Shaping a minibinder against an Orientia repeat protein

The starting design is a 75-residue minibinder that lays its second and third helices against a tetratricopeptide repeat protein from Orientia tsutsugamushi (possibly one domain of it). All structures and outcomes here are computed, with binding judged from modelled complexes rather than measured.

Target: MFKYRPDFLDAYNNKGTALYILEQYQDAIENFDFDIKYQPDFSDAYNNKGIALNKLRQHQEAVESCNLAIKYDSDNVYAYQLANELAKKIKKSNLRIITD

Starting design: DEEEEEAADLPSDIEGAQEYVQEALARLLEELRAKGLSSEERVDRLAEALAEIQEEMRSKGLRRRDLMPFLINFF

Modelled complex:
Amino acid sequence: MFKYRPDFLDAYNNKGTALYILEQYQDAIENFDFDIKYQPDFSDAYNNKGIALNKLRQHQEAVESCNLAIKYDSDNVYAYQLANELAKKIKKSNLRIITD
Amino acid sequence: DEEEEEAADLPSDIEGAQEYVQEALARLLEELRAKGLSSEERVDRLAEALAEIQEEMRSKGLRRRDLMPFLINFF
């Protein structure tokens, strides 16, 4: 894993965040996916991806991403905030991020 | 001469830093919109600002987790 470094991941996260703020959600996800590719257990990248997926109304994928964010860091308070938001939107999908 | 732009350093507490950055980015977004820049140019400028902010946060011992997910949830 010595090929990439924190600053490298920050650059993709920053660009993804900028794209998200400018409402370019799919492009933001592509940048967050780059973070995930180089660090597959990076909780924050999964959370950020999930938030962008939620804006695209891709709630199923957002749930999957949110669950991974919590899996890789159970103290990630921002992932629990996302889980609460998704639960309100996907009642019939029986979303159980919060219960687990 | 006027306002050293330092009006405030980035606060070292999480909540203060979040508010500082939120306001700074909101001002930047209005500025970028007023300039009529292309979407790609606005993305580049915003990403540069985020990188600068993250370096300042790092110098204060703050984590990027306390900023990036917050900004995404806010905007």
């Amino acid at each position: 894993m010595f090929k990439y470094r924190p600053d490298f991941l920050d650059a993709y996260n920053n660009k993804g965040t900028a794209l998200y703020i400018l409402e370019q959600y799919q492009d933001a996800i592509e940048n967050f996916d780059f973070d995930i590719k180089y660090q597959p257990d990076f909780s924050d990248a999964y959370n950020n991806k999930g938030i962008a997926l939620n804006k695209l109304r891709q709630h199923q994928e957002a749930v999957e991403s949110c669950n991974l964010a919590i899996k890789y860091d159970s103290d990630n308070v921002y992932a629990y905030q996302l889980a609460n938001e998704l639960a309100k939107k996907i009642k019939k999908s029986n979303l159980r991020i919060i219960t687990d | 001469d006027e306002e050293e732009e330092e009006a405030a350093d980035l606060p070292s507490d999480i909540e203060g830093a979040q508010e500082y950055v939120q306001e700074a980015l909101a001002r930047l977004l209005e500025e970028l919109r007023a300039k009529g820049l292309s979407s790609e140019e606005r993305v580049d400028r915003l990403a540069e600002a985020l990188a600068e902010i993250q370096e300042e946060m790092r110098s204060k011992g703050l984590r990027r987790r306390d900023l990036m997910p917050f900004l995404i949830n806010f905007f």

The binder's V43, L46 and L50 follow a target helix from N14 to L22, while its M68 and I72 cover T17, Y20, N48 and I51. Binder R58, R64 and R65 form salt bridges with target aspartates. Each variant is compared with the parent, the best design so far.

1. What do A49L and P69A do? Prediction: the pair is advantageous and becomes the parent. Binder position 49 has no steady contact either way, and A69 rests on the target's Y78 as proline did. Binder L25 gains the target's I21, and M68 gains Y20. Removing proline may relax the third helix, though neither substitution is isolated.

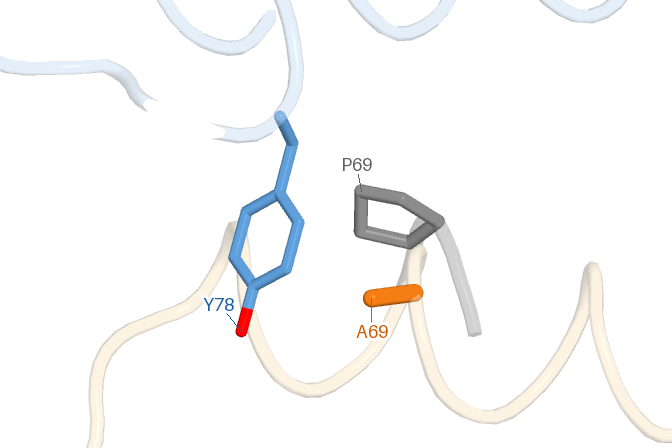
P69A beside target Y78, with the old binder laid onto the new pose; old side chains are gray, new ones orange and target residues blue. In every panel, a dashed line is a polar contact in that particular model; the description keeps to bonds found in a majority of the models.

2. How do P11A and R65E fare? Prediction: they are damaging, and the parent stays. Binder position 11 remains off the interface. R65 formed salt bridges with the target's D44 and D73, whereas glutamate brings negative charge beside both, so repulsion is the likely cause.

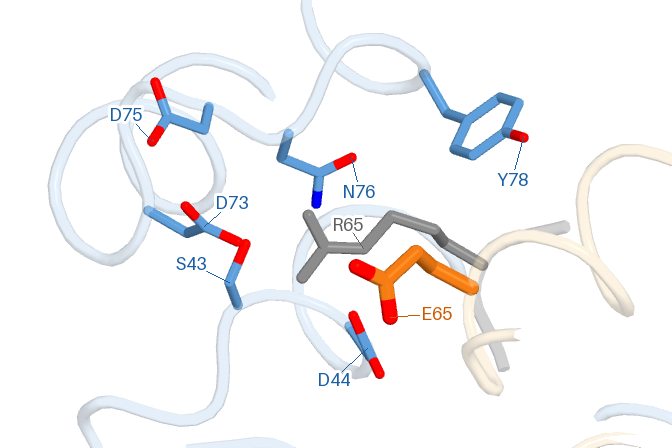
R65E near target D44, D73, N76 and Y78.

3. What follows from S39Y, L46F and L50F? Prediction: the variant is severely damaging and is dropped. Y39 trades a hydrogen bond to the target's Q24 for one to D27 and leans on L19 and Q24. F46 adds the target's I21, F50 loses it, and binder R64 leaves N13. Together the rings may crowd the helices.

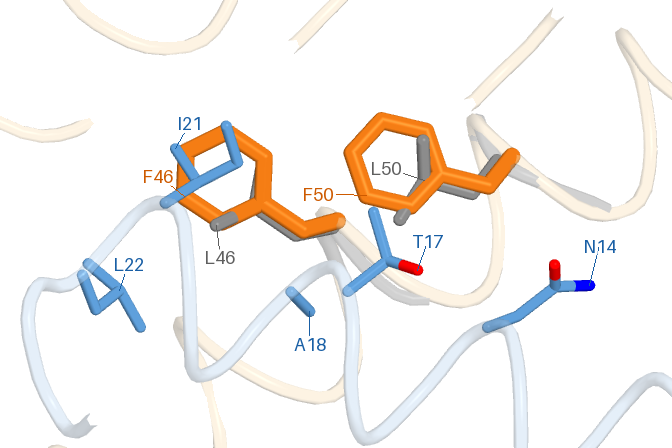
L50F and L46F against target N14, T17, A18, I21 and L22.

4. What about V43A with A51G? Prediction: this is tolerated, with no real change, so the parent stands. A43 keeps the target's K15 and L19 but loses L22, and position 51 still only grazes N14. Binder E40 and D44 gain salt bridges to K15, perhaps compensating.

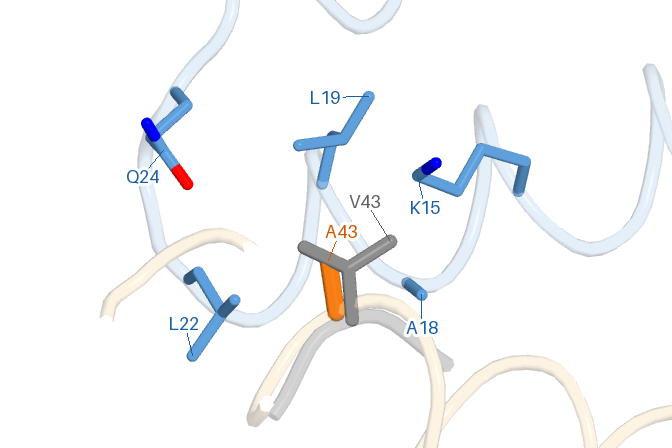
V43A near target K15, L19 and L22.

5. How do L50V and R65Y compare? Prediction: they are tolerated but bring no gain, and are not kept. V50 holds the target's N14 and T17, losing A18 and I21. Y65 gives up arginine's salt bridges but hydrogen-bonds to the target's D75 backbone, while binder R63 takes over the bridge to D73.

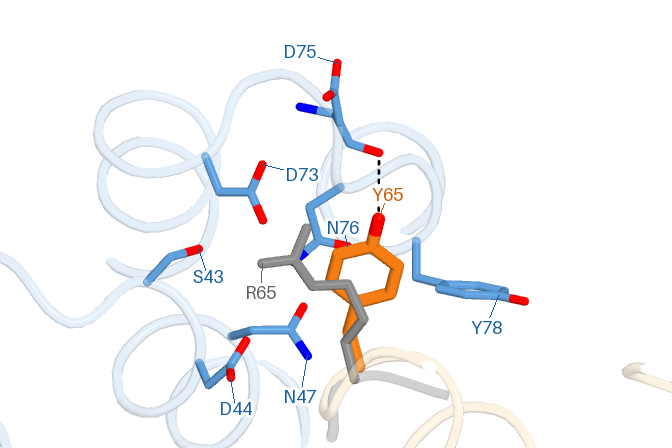
R65Y among target D44, D73, D75, N76 and Y78.

6. What comes of L29R, A47L, D66W and M68E? Prediction: the set is damaging and is discarded. R29 leaves the target's I21, W66 loses a hydrogen bond to Y78, and L47 presses on N14 and A18. E68 abandons methionine's cover of the target's Y20, N48 and I51, bonding to N13 near the like-charged D44. Any of these could contribute.

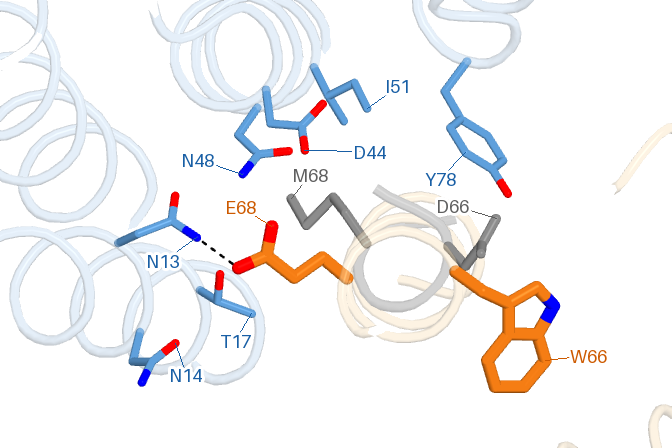
M68E and D66W near target N13, D44, N48, I51 and Y78.

7. And L29H, R63Y, R64D and A69G? Prediction: these are damaging, so the parent remains. H29 moves from the target's I21 to L22, Y63 has no steady partner, and G69 only brushes Y78. D64 loses arginine's salt bridge to the target's D10, and an acid probably suits this acidic surface poorly.

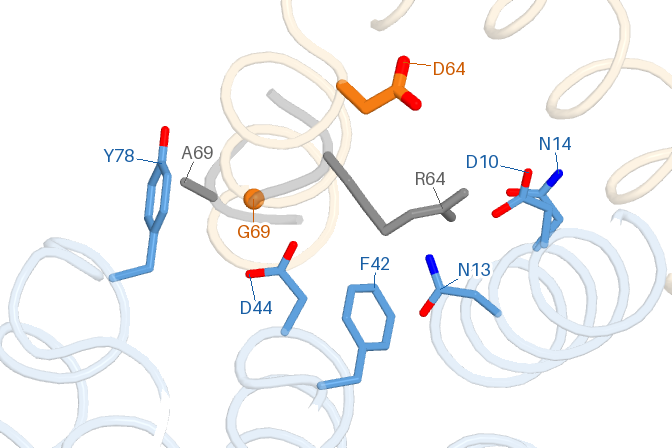
R64D and A69G with target D10, N13, D44 and Y78.

8. What happens with L50K, A51S and R65Y? Prediction: the variant is tolerated, level with the parent, and is set aside. K50 hydrogen-bonds to the target's N14 but loses A18 and I21, S51 skims N14, and Y65 retains only Y78. The pose shifts and binder R64 loses its salt bridge, so the contacts do not explain the even result.

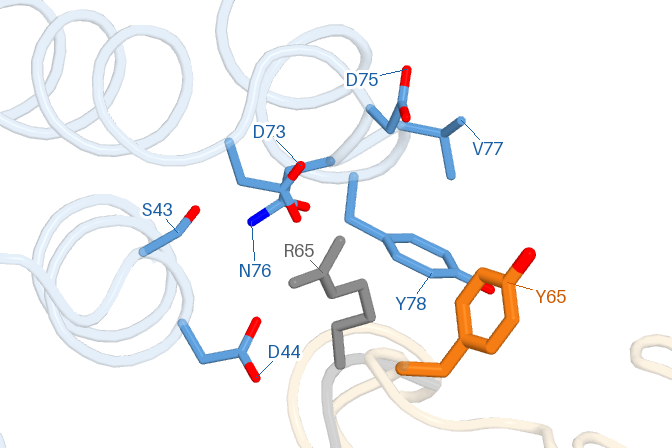
R65Y near target D44, D73, N76 and Y78.

9. Where do A51G, R64L and I72A lead? Prediction: they are tolerated and neutral, and the parent continues. G51 stays peripheral, L64 lets go of the target's D10 and N13, and A72 touches Y20 as well as I51. Binder D66 switches its hydrogen bond from the target's Y78 to N48. The bridge from R64 appears dispensable here.

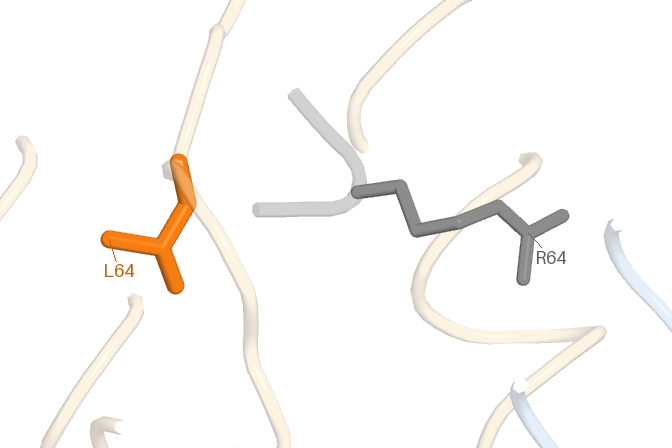
R64L, with the old binder laid onto the new pose and no target residue close enough to draw.

10. What is the effect of E2G, L29I and L71V? Prediction: the combination is advantageous and becomes the new parent. G2 is off the interface, and I29 keeps the target's I21. Where L71 met only I21, V71 also reaches T17 and Y20; binder M68 gains T17 and I72 gains Y20. The shorter side chain may let the third helix settle closer.

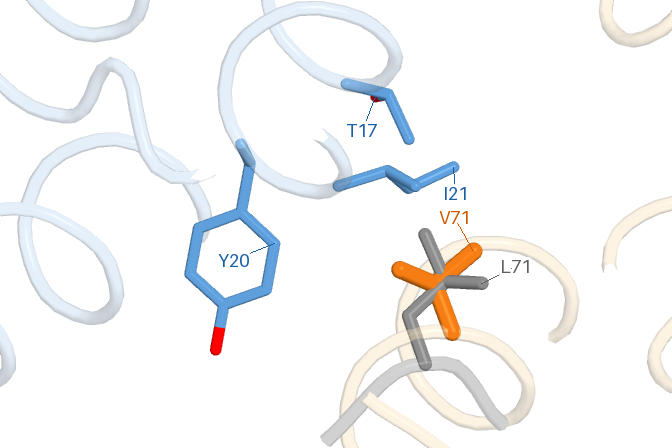
L71V against target T17, Y20 and I21.

11. How about L46N, A47L, R58E and M68S? Prediction: severely damaging, so none is kept. Polar N46 loosens leucine's hold on the target's A18 and L22, while L47 bears on N14 and K15. E58 loses a salt bridge to the target's D10, and S68 reduces methionine's broad contact to a hydrogen bond with N48. Lost nonpolar burial plausibly accounts for much of this.

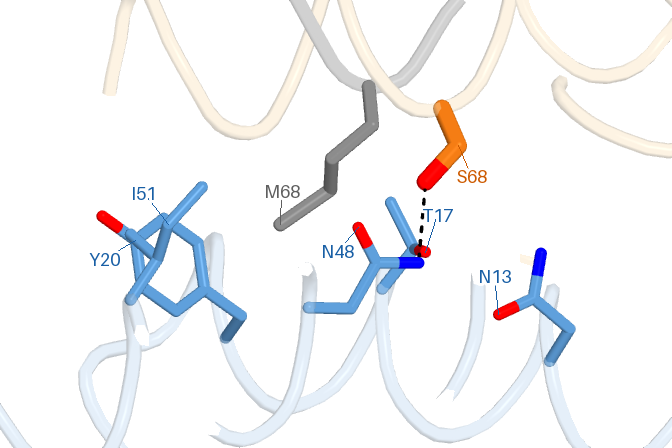
M68S near target T17, Y20, N48 and I51.

12. What do S39I, A51G and R64Q bring? Prediction: they are tolerated without improvement, and the parent holds. I39 replaces a hydrogen bond to the target's Q24 with packing against L22 and Q24, and G51 changes little. Q64 keeps only the target's N13, again suggesting that the bridge to D10 can be spared.

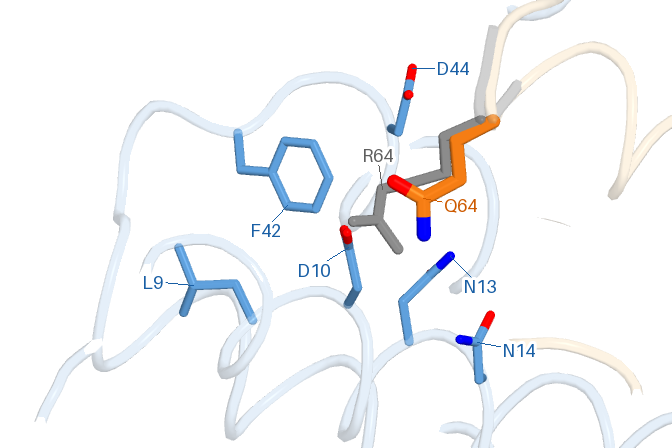
R64Q near target D10, N13 and F42.

13. How does the binder respond to I14Y and L25I? Prediction: both together are tolerated, make no difference and are not adopted. Y14 turns a faint contact with the target's Y78 into a hydrogen bond. I25 meets the target's I21 as leucine did, joined by binder L46 and L50. These added contacts yield no predicted gain.

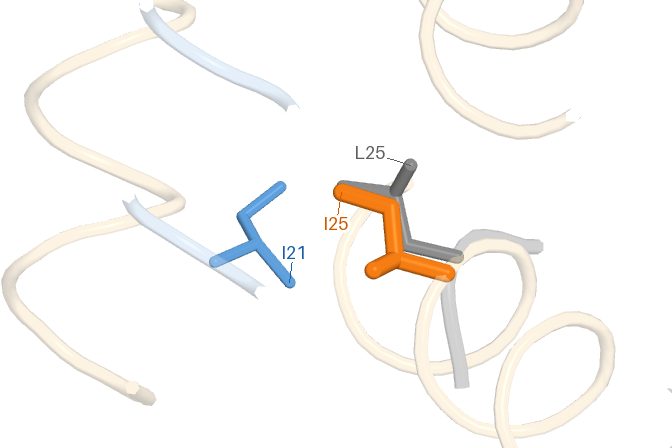
L25I beside target I21.

14. What of I29V and L50Y? Prediction: the pair is tolerated, leaving the outcome and the parent unchanged. V29 slides from the target's I21 to L22, and Y50 keeps N14 and T17 but loses A18. Position 50 can evidently hold a ring, so bulk there is unlikely to explain variant 3 alone.

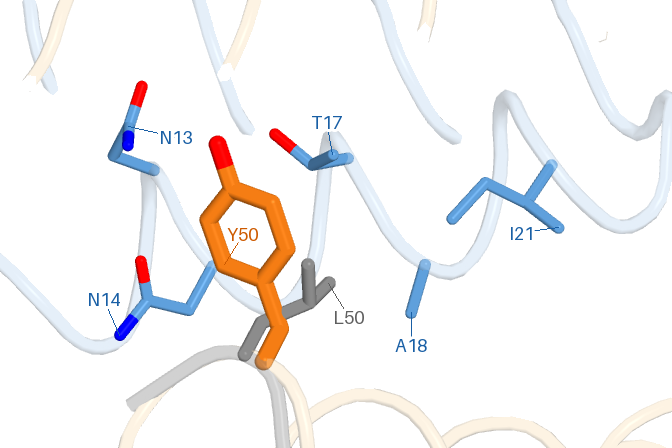
L50Y against target N14, T17 and A18.

15. What results from V43E, L50T, Q54H and R64N? Prediction: the variant is severely damaging and goes no further. E43 gains a salt bridge to the target's K15 and displaces binder S39 as Q24's partner. H54 keeps the hydrogen bond to the target's N14, N64 exchanges D10 for N48, and T50 loses leucine's close fit. The new polar contacts seemingly cannot replace lost packing.

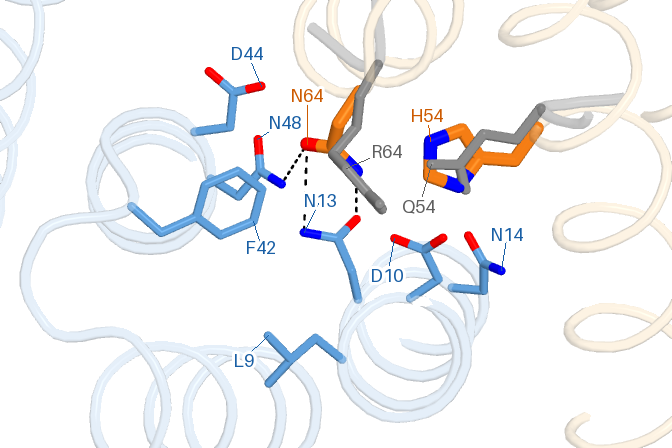
R64N and Q54H near target D10, N13, N14, D44 and N48.

16. How do A47E, V71A and I72V perform? Prediction: they are damaging, and the parent is retained. E47 pushes against the target's N14 and K15 with no salt bridge, while V72 keeps isoleucine's partners. A71 loses the target's T17 and Y20. Crowding at 47 or lost contact at 71 may be responsible.

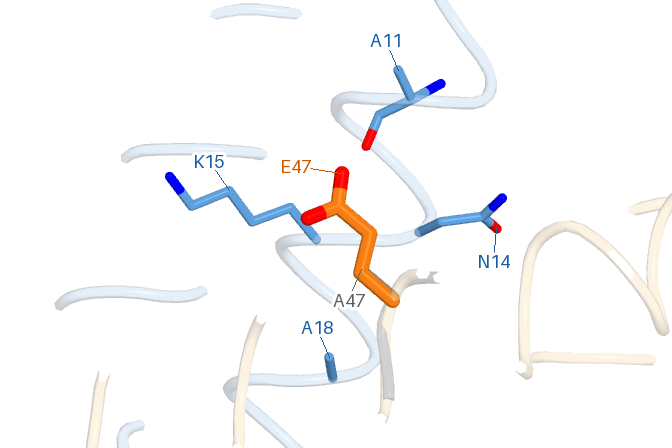
A47E near target N14, K15 and A18.

17. What do S39I, V43A, Q54L and I72A change? Prediction: the set is advantageous and is carried forward. I39 lies against the target's Q24, A43 keeps K15 and L19, L54 forfeits the hydrogen bond to N14, and A72 retains only I51. Binder D44 bridges to the target's K15 and A47 meets N14, as in variant 4, suggesting that alanine at 43 permits a closer approach. No single substitution can be credited.

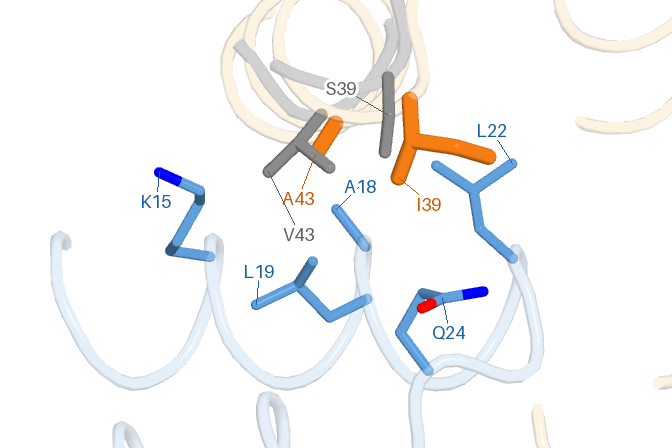
V43A and S39I near target K15, L19 and Q24.

Variant 17 is the best design, predicted to be far better than the start, with a confidently modelled interface. It carries E2G, L29I, S39I, V43A, A49L, Q54L, P69A, L71V and I72A.

Final design: DGEEEEAADLPSDIEGAQEYVQEALARLIEELRAKGLSIEERADRLAELLAEILEEMRSKGLRRRDLMAFVANFF

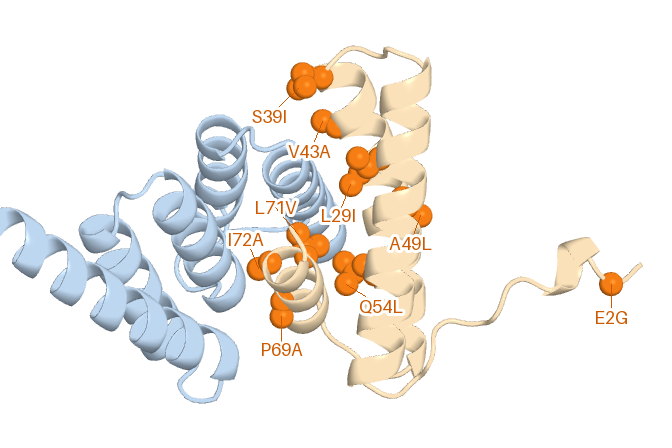
The final complex, with the target pale blue, the binder pale orange and side chains that differ from the start as orange spheres.

The predictions favor a compact nonpolar face over the target's T17, A18, Y20, I21, L22 and I51. On the binder, this means leucine at 46, methionine at 68, valine at 71 and aliphatic side chains at 25 and 29. Alanine suits 43, 47, 69 and 72, while L50 fits well but is replaceable. Around this core, binder D44 pairs with the target's K15, and R58, R64 and R65 complement its D10, D44 and D73, although neutral residues can stand in at 64 and 65. The predictions argue against acids facing those aspartates, larger side chains at 47, and polar replacements at 46 or 68, with the caution that every substitution was tried alongside others.